Subtilisin inhibitor 1, from the grass family (Poaceae), poses a problem of mixed chemistry: at the site addressed here, nonpolar side chains from a helix and neighbouring strands lie beside a loop of aspartate, glycine, threonine and serine. A binder has to cover the hydrophobic surface while accommodating polar groups that would otherwise face water. All structures and binding outcomes described here come from prediction, and none has been measured.

Target sequence: MSTAKTSWPEVVGWPAAQAVTQVGTDRPDVAIEVLPSGTSVAPGFNRERVRVFFDGTGSVAATPVVG

Starting antibody Fv: VH: QVQLVQSGAEVKKPGASVKVSCKASGYTDTFHYDHWVRQAPGQGLEWMGRIFPEEGKTKYAPRLQDRVTMTRDTSTSTVYMELSSLRSEDTAVYYCARLDFEDIELYWGQGTTVTVSS VL: DVVMTQSPLSLPVTLGQPASISCKSSQSLLESNGNNYLHWFQQRPGQSPRRLIYKASNRDSGVPDRFSGSGSGTDFTLKISRVEAEDVGVYYCMQTIQETQTFGQGTRLEIK

Folding the sequences together gives this model.
Amino acid sequence: MSTAKTSWPEVVGWPAAQAVTQVGTDRPDVAIEVLPSGTSVAPGFNRERVRVFFDGTGSVAATPVVG
Amino acid sequence: QVQLVQSGAEVKKPGASVKVSCKASGYTDTFHYDHWVRQAPGQGLEWMGRIFPEEGKTKYAPRLQDRVTMTRDTSTSTVYMELSSLRSEDTAVYYCARLDFEDIELYWGQGTTVTVSS
Amino acid sequence: DVVMTQSPLSLPVTLGQPASISCKSSQSLLESNGNNYLHWFQQRPGQSPRRLIYKASNRDSGVPDRFSGSGSGTDFTLKISRVEAEDVGVYYCMQTIQETQTFGQGTRLEIK
């Protein structure tokens, strides 16, 4: 089990699939959702979820965070 | 490396439908967009829409929205674009293009000529 | 829809000379993340399109460094520092700031 990493600013601009791999390696305990940037999501905090938002070029558009 | 092979040329009458296929080699069913772009003879490129296969979600160009449907078949690594109520102005070369989220490369099919004539 | 306007529409160029193509958008293509969602495509005669530049200034894999993109907001430029014979074709800008994507009308580059 990795440490309690909760934010991945380093993956912004990466190919989205590579960012998903990195998040899964760092936090194998979380469920990863891959979503187009601008997708409406349900409110609420989930400590076992990381959302990865991608832009129209397939790159990570915003810092993935636990929540 | 992704390669996209499209179905062959089609000749259709006005009012008919056409369904063009785009088969990927090295294809994964998730984590990419598949776009369709067409080009009428002597004209520029027109974006028709895209599908996000992981969720099956589509977005279509507003002027085609009522006539276009994009689908996928994960068992054959194939995506489809269907255009209904064909008109002569739908005569064009139809391209599929894949934005691969692994390397952010954009891969293109060879194009499919669709001719609509009476 | 975001309207993309290219100039010139026809661009005859002498081999070895520079070429410059302008693309203007009806609204800003700059997102708060600092990226410009403007891309450049090349279509050689008889071929499928090819992306050359993504996000205004990033060359795709295998694109020669004589191609460069610049600009921000609503005004963008594609430059070819030294035109070669294989550069003949039509060049398109395209925006992805909106879900509905749109191309410019194209600039036809020819060797004179």
């Amino acid at each position: 089990m990795s440490t309690a990493k909760t934010s991945w600013p380093e993956v912004v601009g990466w190919p989205a699939a590579q960012a998903v791999t990195q998040v899964g390696t760092d936090r194998p305990d979380v469920a990863i959702e891959v979503l187009p940037s601008g997708t409406s999501v349900a409110p609420g905090f989930n400590r076992e979820r990381v959302r990865v938002f991608f832009d129209g070029t397939g790159s990570v558009a915003a810092t993935p965070v636990v929540g | 490396q992704v390669q996209l092979v499209q179905s062959g040329a089609e000749v259709k009458k006005p009012g008919a439908s056409v369904k063009v296929s785009c088969k990927a080699s090295g294809y994964t069913d998730t984590f990419h967009y598949d776009h369709w772009v067409r080009q009428a003879p002597g004209q520029g490129l027109e974006w028709m829409g895209r599908i996000f296969p992981e969720e099956g979600k589509t977005k279509y160009a507003p002027r085609l929205q009522d006539r276009v449907t994009m689908t996928r078949d994960t068992s054959t690594s194939t995506v489809y674009m269907e255009l209904s109520s064909l008109r002569s102005e739908d005569t064009a070369v139809y391209y599929c293009a894949r934005l691969d989220f692994e390397d952010i490369e954009l891969y293109w099919g060879q194009g499919t000529t669709v001719t609509v004539s009476s | 829809d975001v309207v993309m306007t290219q100039s010139p529409l026809s661009l005859p160029v002498t081999l070895g000379q520079p070429a410059s193509i302008s693309c203007k958008s009806s609204q800003s293509l700059l997102e708060s993340n600092g990226n410009n969602y403007l891309h450049w495509f090349q279509q050689r005669p008889g071929q499928s399109p090819r992306r050359l530049i993504y996000k205004a200034s990033n060359r795709d894999s295998g694109v020669p460094d004589r191609f460069s993109g610049s600009g921000s907001g609503t005004d963008f430029t594609l430059k070819i520092s030294r035109v070669e014979a294989e550069d003949v074709g039509v060049y398109y800008c395209m925006q992805t700031i909106q879900e509905t994507q749109t191309f410019g009308q194209g600039t036809r580059l020819e060797i004179k």

Binder residues are marked HC (heavy chain) or LC (light chain), and unmarked residues belong to the target. Numbering is sequential along each chain and follows no antibody scheme.

The first design combines HC Ile104Leu + LC Tyr37Asn. The isoleucine, in CDR-H3, rests on Pro15 and Gly58, while the tyrosine, in CDR-L1, hydrogen-bonds to Asp55. The pair renders the binder far more potent in predicted binding than the start, and both mutations are kept. HC Leu104 additionally reaches Ser59, LC Asn37 only grazes Asp55 and Gly56, and LC Asn33 gains a hydrogen bond to the Ala61 backbone. The target loop may fit more comfortably, though neither mutation can be credited alone.

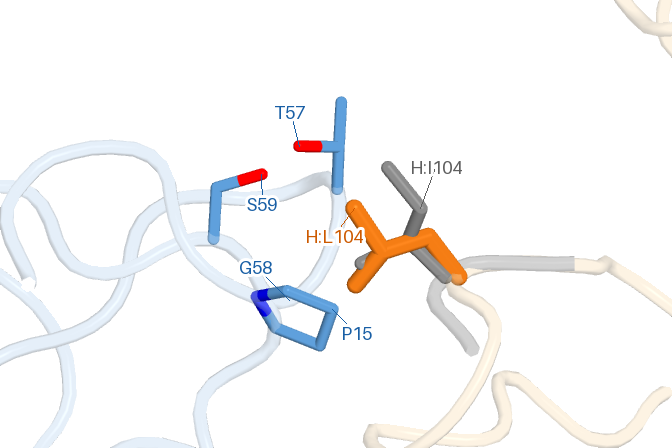
HC Ile104Leu beside Pro15, Thr57, Gly58 and Ser59, with the old side chain in gray, the new one in orange and target residues in blue. The close-ups each come from a single predicted structure, whose polar contacts are dashed; some don't hold up in repeat predictions, and the text doesn't count them.

HC Leu99Tyr replaces a CDR-H3 leucine that lies against Thr57. If it is applied, binding is predicted to drop far below that of the best design so far. The complex can no longer be modelled reliably, possibly because the ring lacks room beside the target loop.

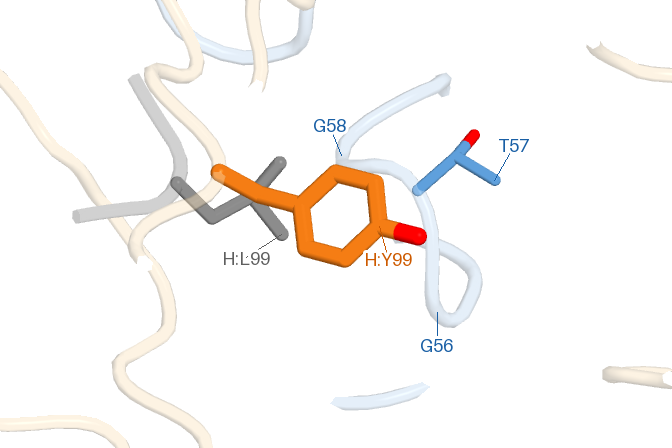
HC Leu99Tyr beside Gly56, Thr57 and Gly58.

HC Thr30Ile + HC Glu102Phe alters a CDR-H1 threonine with no lasting target contact and a CDR-H3 glutamate that touches Ala17 and bonds through its backbone to Gln18. Where both are made, computed affinity slips. HC Ile30 stays unengaged, and HC Phe102 keeps the glutamate's contacts and adds packing against Gln18, but LC Asn33 loses its bond to Ala61. That loss may contribute, although its cause cannot be assigned.

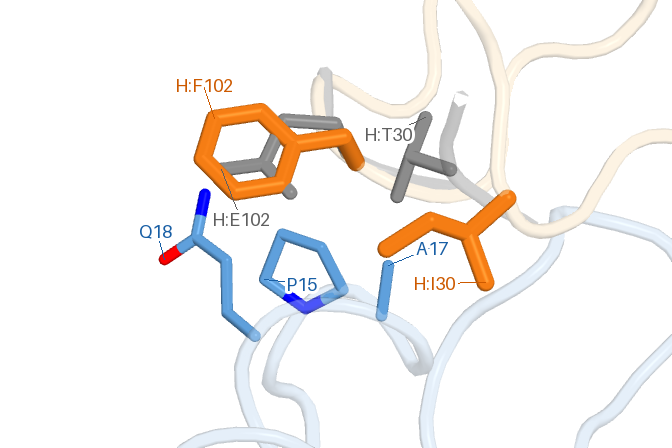
HC Thr30Ile + HC Glu102Phe, shown with Pro15, Ala17 and Gln18.

HC Tyr33Leu + HC Glu102Pro changes the same glutamate along with a CDR-H1 tyrosine that contacts Phe54. When introduced together, they severely impair predicted binding, and no dependable binding geometry emerges. Proline may distort CDR-H3, but this design does not separate that effect from removal of the tyrosine.

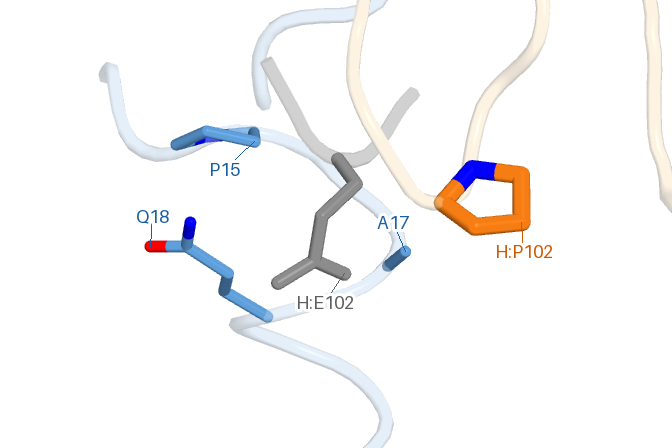
HC Glu102Pro beside Pro15, Ala17 and Gln18.

LC Glu31Ala shortens a CDR-L1 side chain that hydrogen-bonds to Ser37. Under this mutation, modelled affinity hardly moves. The alanine makes no persistent contact, suggesting that the bond is worth little, and the glutamate stays.

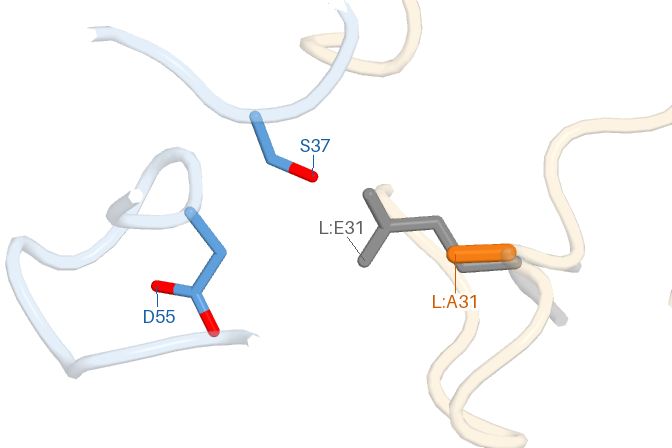
LC Glu31Ala beside Ser37 and Asp55.

HC Leu99Asp puts a carboxylate in place of the leucine on Thr57. The binder bearing it is predicted to stick far worse than the best design so far and cannot be placed on the target with confidence. Burying a charge is probably costly. Taken with the tyrosine result, this suggests that the position needs both the size and the nonpolar character of leucine.

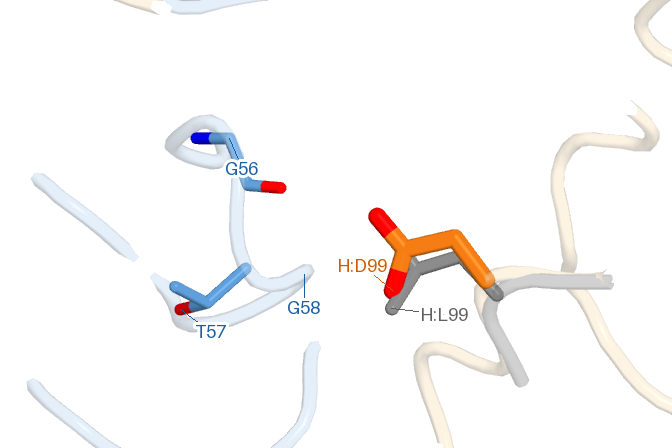
HC Leu99Asp, laid onto the earlier design's pose, beside Gly56, Thr57 and Gly58.

HC Phe101Leu changes a CDR-H3 residue that contacts Ala16, Ala17, Phe54 and Gly58 and forms main-chain hydrogen bonds with both alanines. The mutation makes the binder more potent in the prediction and is carried forward. Leucine still meets Ala16, Phe54 and Gly58 and keeps the bond to Ala17. HC Tyr33 now reaches Pro36 and LC Glu99 bonds to Thr39, while HC Glu102 loses its backbone bond to Gln18. The smaller side chain may let neighbouring loops settle closer.

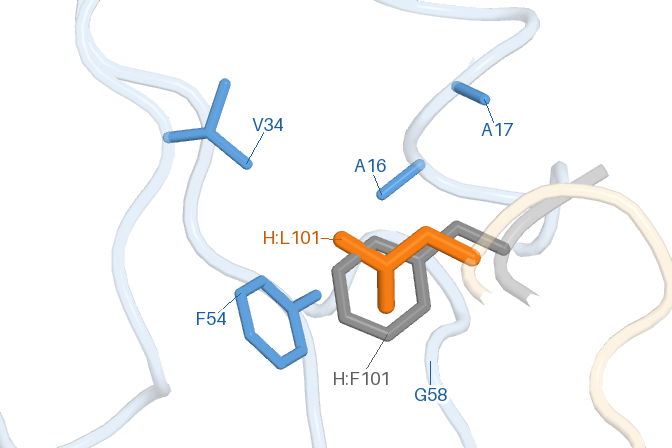
HC Phe101Leu among Ala16, Ala17, Val34, Phe54 and Gly58.

HC Phe31Leu makes the same exchange in CDR-H1, where the ring lies on Ala17 and Val20. If it is applied, binding is expected to go up, so it too is retained. Leucine touches the same residues, and HC Glu102 gains a hydrogen bond to Gln18. An aliphatic side chain may fit this small nonpolar patch more easily than a rigid ring.

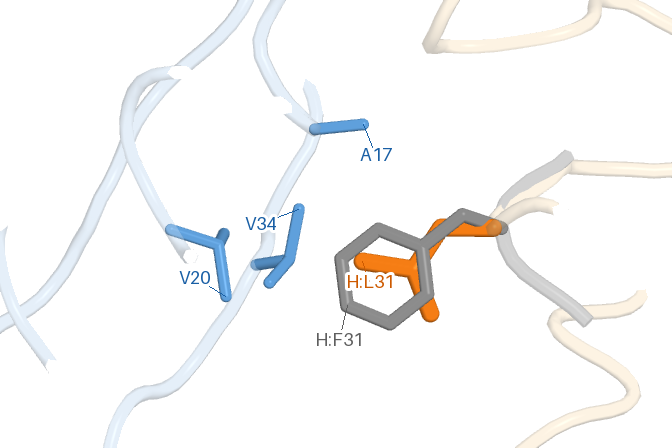
HC Phe31Leu beside Ala17, Val20 and Val34.

LC Asn33Met + LC Lys55Tyr replaces the asparagine bonded to the Ala61 backbone and a CDR-L2 lysine that touches Thr57 and forms a salt bridge with Asp55. Where these are made, predicted affinity falls steeply. Methionine merely brushes Val12 and Ala61, while tyrosine keeps the packing but offers Asp55 a neutral hydrogen bond. Bonds to Gln18 and Ser37 also disappear. Losing the charge pair, the bond to Ala61 or both is a plausible cause.

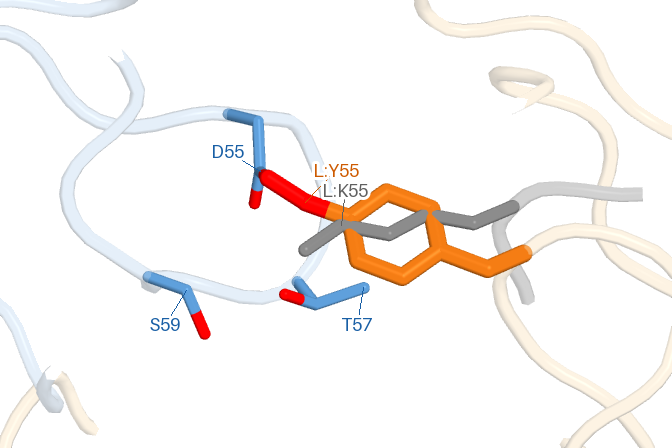
LC Lys55Tyr beside Asp55, Thr57 and Ser59.

HC Glu102Gln + LC His39Ser neutralises the glutamate at Ala17 and Gln18 and shortens a CDR-L1 histidine that skims Gly56 and Thr57. When introduced, the pair impairs modelled binding. Glutamine bonds to Gln18 through its backbone, and serine has no stable partner. HC Arg50 and HC Phe52 gain packing, but HC Leu31 leaves Ala17 and bonds to Val34 and Ser37 are lost, suggesting a shift that either mutation could cause.

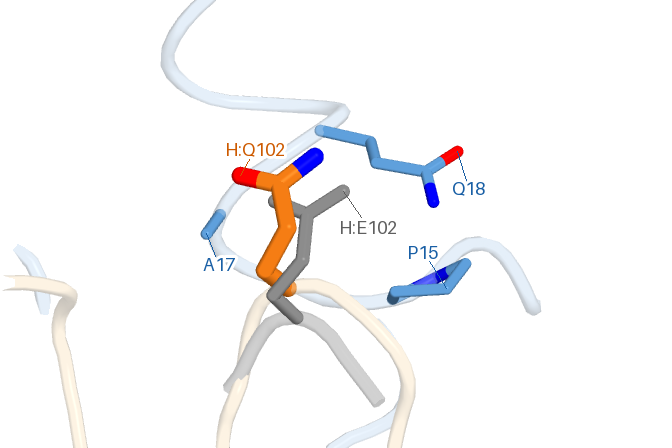
HC Glu102Gln beside Pro15, Ala17 and Gln18.

LC Asn37Tyr restores the starting residue where asparagine lightly contacts Asp55 and Gly56. Under this reversal, computed affinity moves downward. Tyrosine regains its bond to Asp55, but LC Glu31 loses Ser37 and LC Glu99 loses Thr39. Asparagine is thus preferred in its own right, perhaps because the ring displaces nearby parts of the light chain.

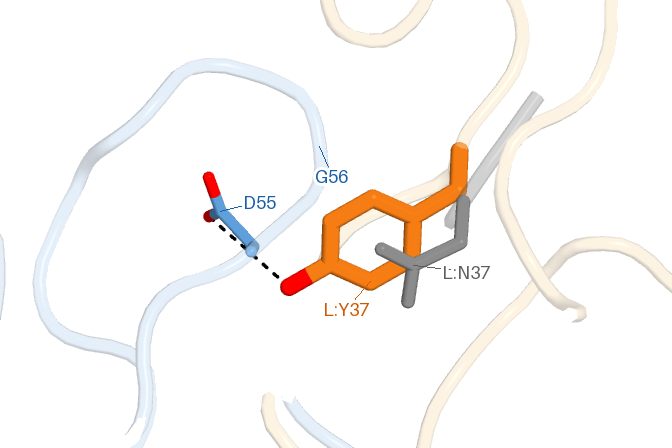
LC Asn37Tyr beside Asp55 and Gly56.

HC Tyr33Leu + HC Lys57Ile replaces a tyrosine that now contacts Pro36 and Phe54 and bonds to the Val34 backbone, plus a CDR-H2 lysine with no consistent contact. This binder is predicted to stick better than the best design so far, and both mutations are adopted. HC Leu33 keeps Phe54, and HC Ile57 grazes Leu35, Pro36 and Thr39. HC Arg50 settles on Pro36 and HC Phe52 on Val34 and Pro36, which may outweigh lost bonds to Val34, Gln18, Ser37 and Ala61. The share of each mutation is unresolved.

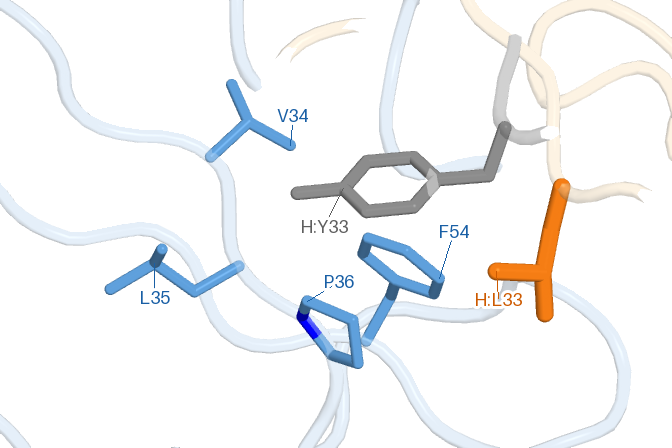
HC Tyr33Leu beside Val34, Leu35, Pro36 and Phe54.

HC Arg50Trp exchanges the CDR-H2 arginine lying on Pro36. It leaves the binder about equally potent in the prediction, and arginine is kept. Tryptophan covers the same proline, so this contact apparently depends more on surface than on charge.

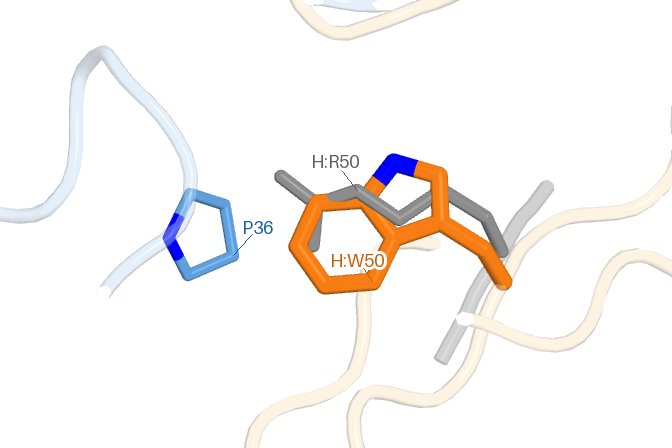
HC Arg50Trp beside Pro36.

HC Leu101Asn substitutes a polar group of similar size for the leucine against Ala16, Phe54 and Gly58. If it is applied, predicted binding goes down. Asparagine preserves the main-chain bonds to Ala16 and Ala17 and adds a bond to the Gly58 backbone, while HC Glu102 loses its backbone bond to Gln18. The new bond probably does not repay the cost of stripping water from an amide in nonpolar surroundings.

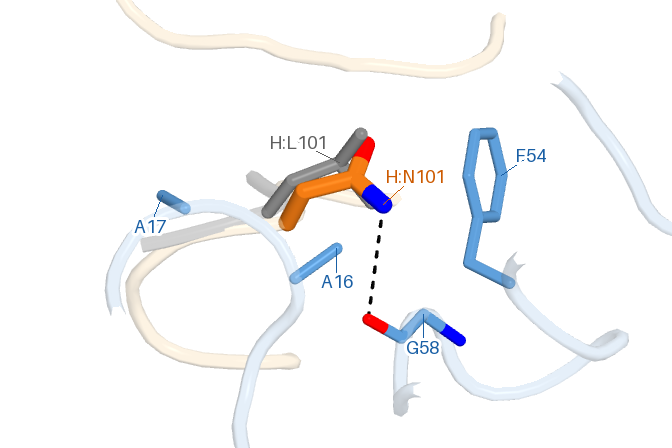
HC Leu101Asn among Ala16, Ala17, Phe54 and Gly58.

HC Phe52Leu + HC Leu101Thr alters that leucine together with the CDR-H2 ring spanning Val34, Pro36 and Phe54. Where both are made, modelled affinity declines. HC Leu52 makes only glancing contacts, and HC Thr101 keeps its main-chain bonds but no longer packs against Gly58. Thinner packing at either position could be responsible.

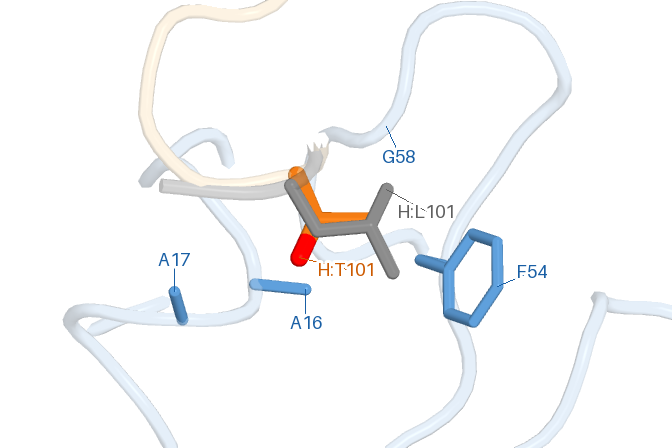
HC Leu101Thr among Ala16, Ala17, Phe54 and Gly58.

HC Glu102Pro, now alone, replaces the glutamate that touches Ala17 and bonds through its backbone to Gln18. When introduced, it greatly impairs predicted binding. Proline still meets Ala17, but the Gln18 bond is gone and HC Leu101 loses its main-chain bonds to Ala16 and Ala17, along with its packing against Ala16. Proline has no amide hydrogen and restricts the backbone, so it probably disrupts the pairing of CDR-H3 with the helix. This could also account for the earlier result with HC Tyr33Leu + HC Glu102Pro.

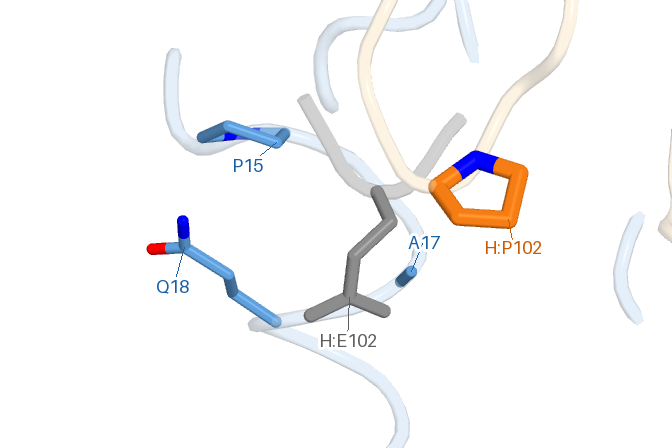
HC Glu102Pro beside Pro15, Ala17 and Gln18.

The best design overall carries HC Phe31Leu + HC Tyr33Leu + HC Lys57Ile + HC Phe101Leu + HC Ile104Leu + LC Tyr37Asn. It is predicted to bind far better than the start, with a confidently modelled interface.

Final sequence: VH: QVQLVQSGAEVKKPGASVKVSCKASGYTDTLHLDHWVRQAPGQGLEWMGRIFPEEGITKYAPRLQDRVTMTRDTSTSTVYMELSSLRSEDTAVYYCARLDLEDLELYWGQGTTVTVSS VL: DVVMTQSPLSLPVTLGQPASISCKSSQSLLESNGNNNLHWFQQRPGQSPRRLIYKASNRDSGVPDRFSGSGSGTDFTLKISRVEAEDVGVYYCMQTIQETQTFGQGTRLEIK

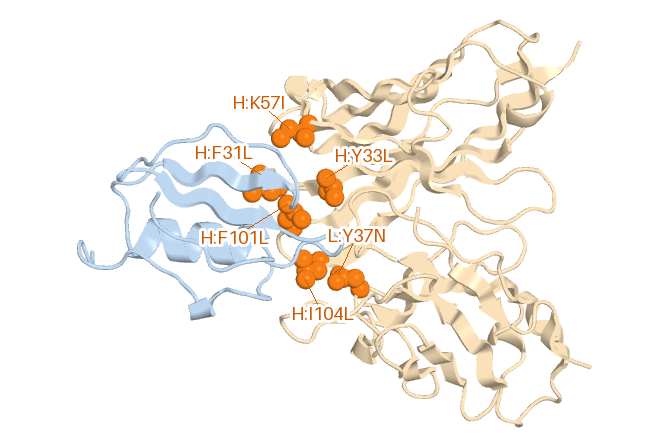
The final complex, with the target in pale blue, the binder in pale orange and side chains that differ from the start as orange spheres.

The predictions favor a binder centred on CDR-H3, with leucines at HC 99 against Thr57, HC 101 against Ala16, Phe54 and Gly58, and HC 104 against Pro15 and Gly58. The backbone at HC 101 and HC 102 should remain able to hydrogen-bond to the helix. Leucine is preferred to phenylalanine at HC 31, and asparagine to tyrosine at LC 37. Paired mutations give less direct support for HC Leu33 with HC Ile57, an aromatic ring at HC 52 over Val34, Pro36 and Phe54, glutamate at HC 102, and a positive charge at LC 55 facing Asp55. HC 50 and LC 31 tolerate the substitutions tried. The predictions argue against proline at HC 102, a bulky ring or a carboxylate at HC 99, and a polar side chain at HC 101, even one that adds a hydrogen bond.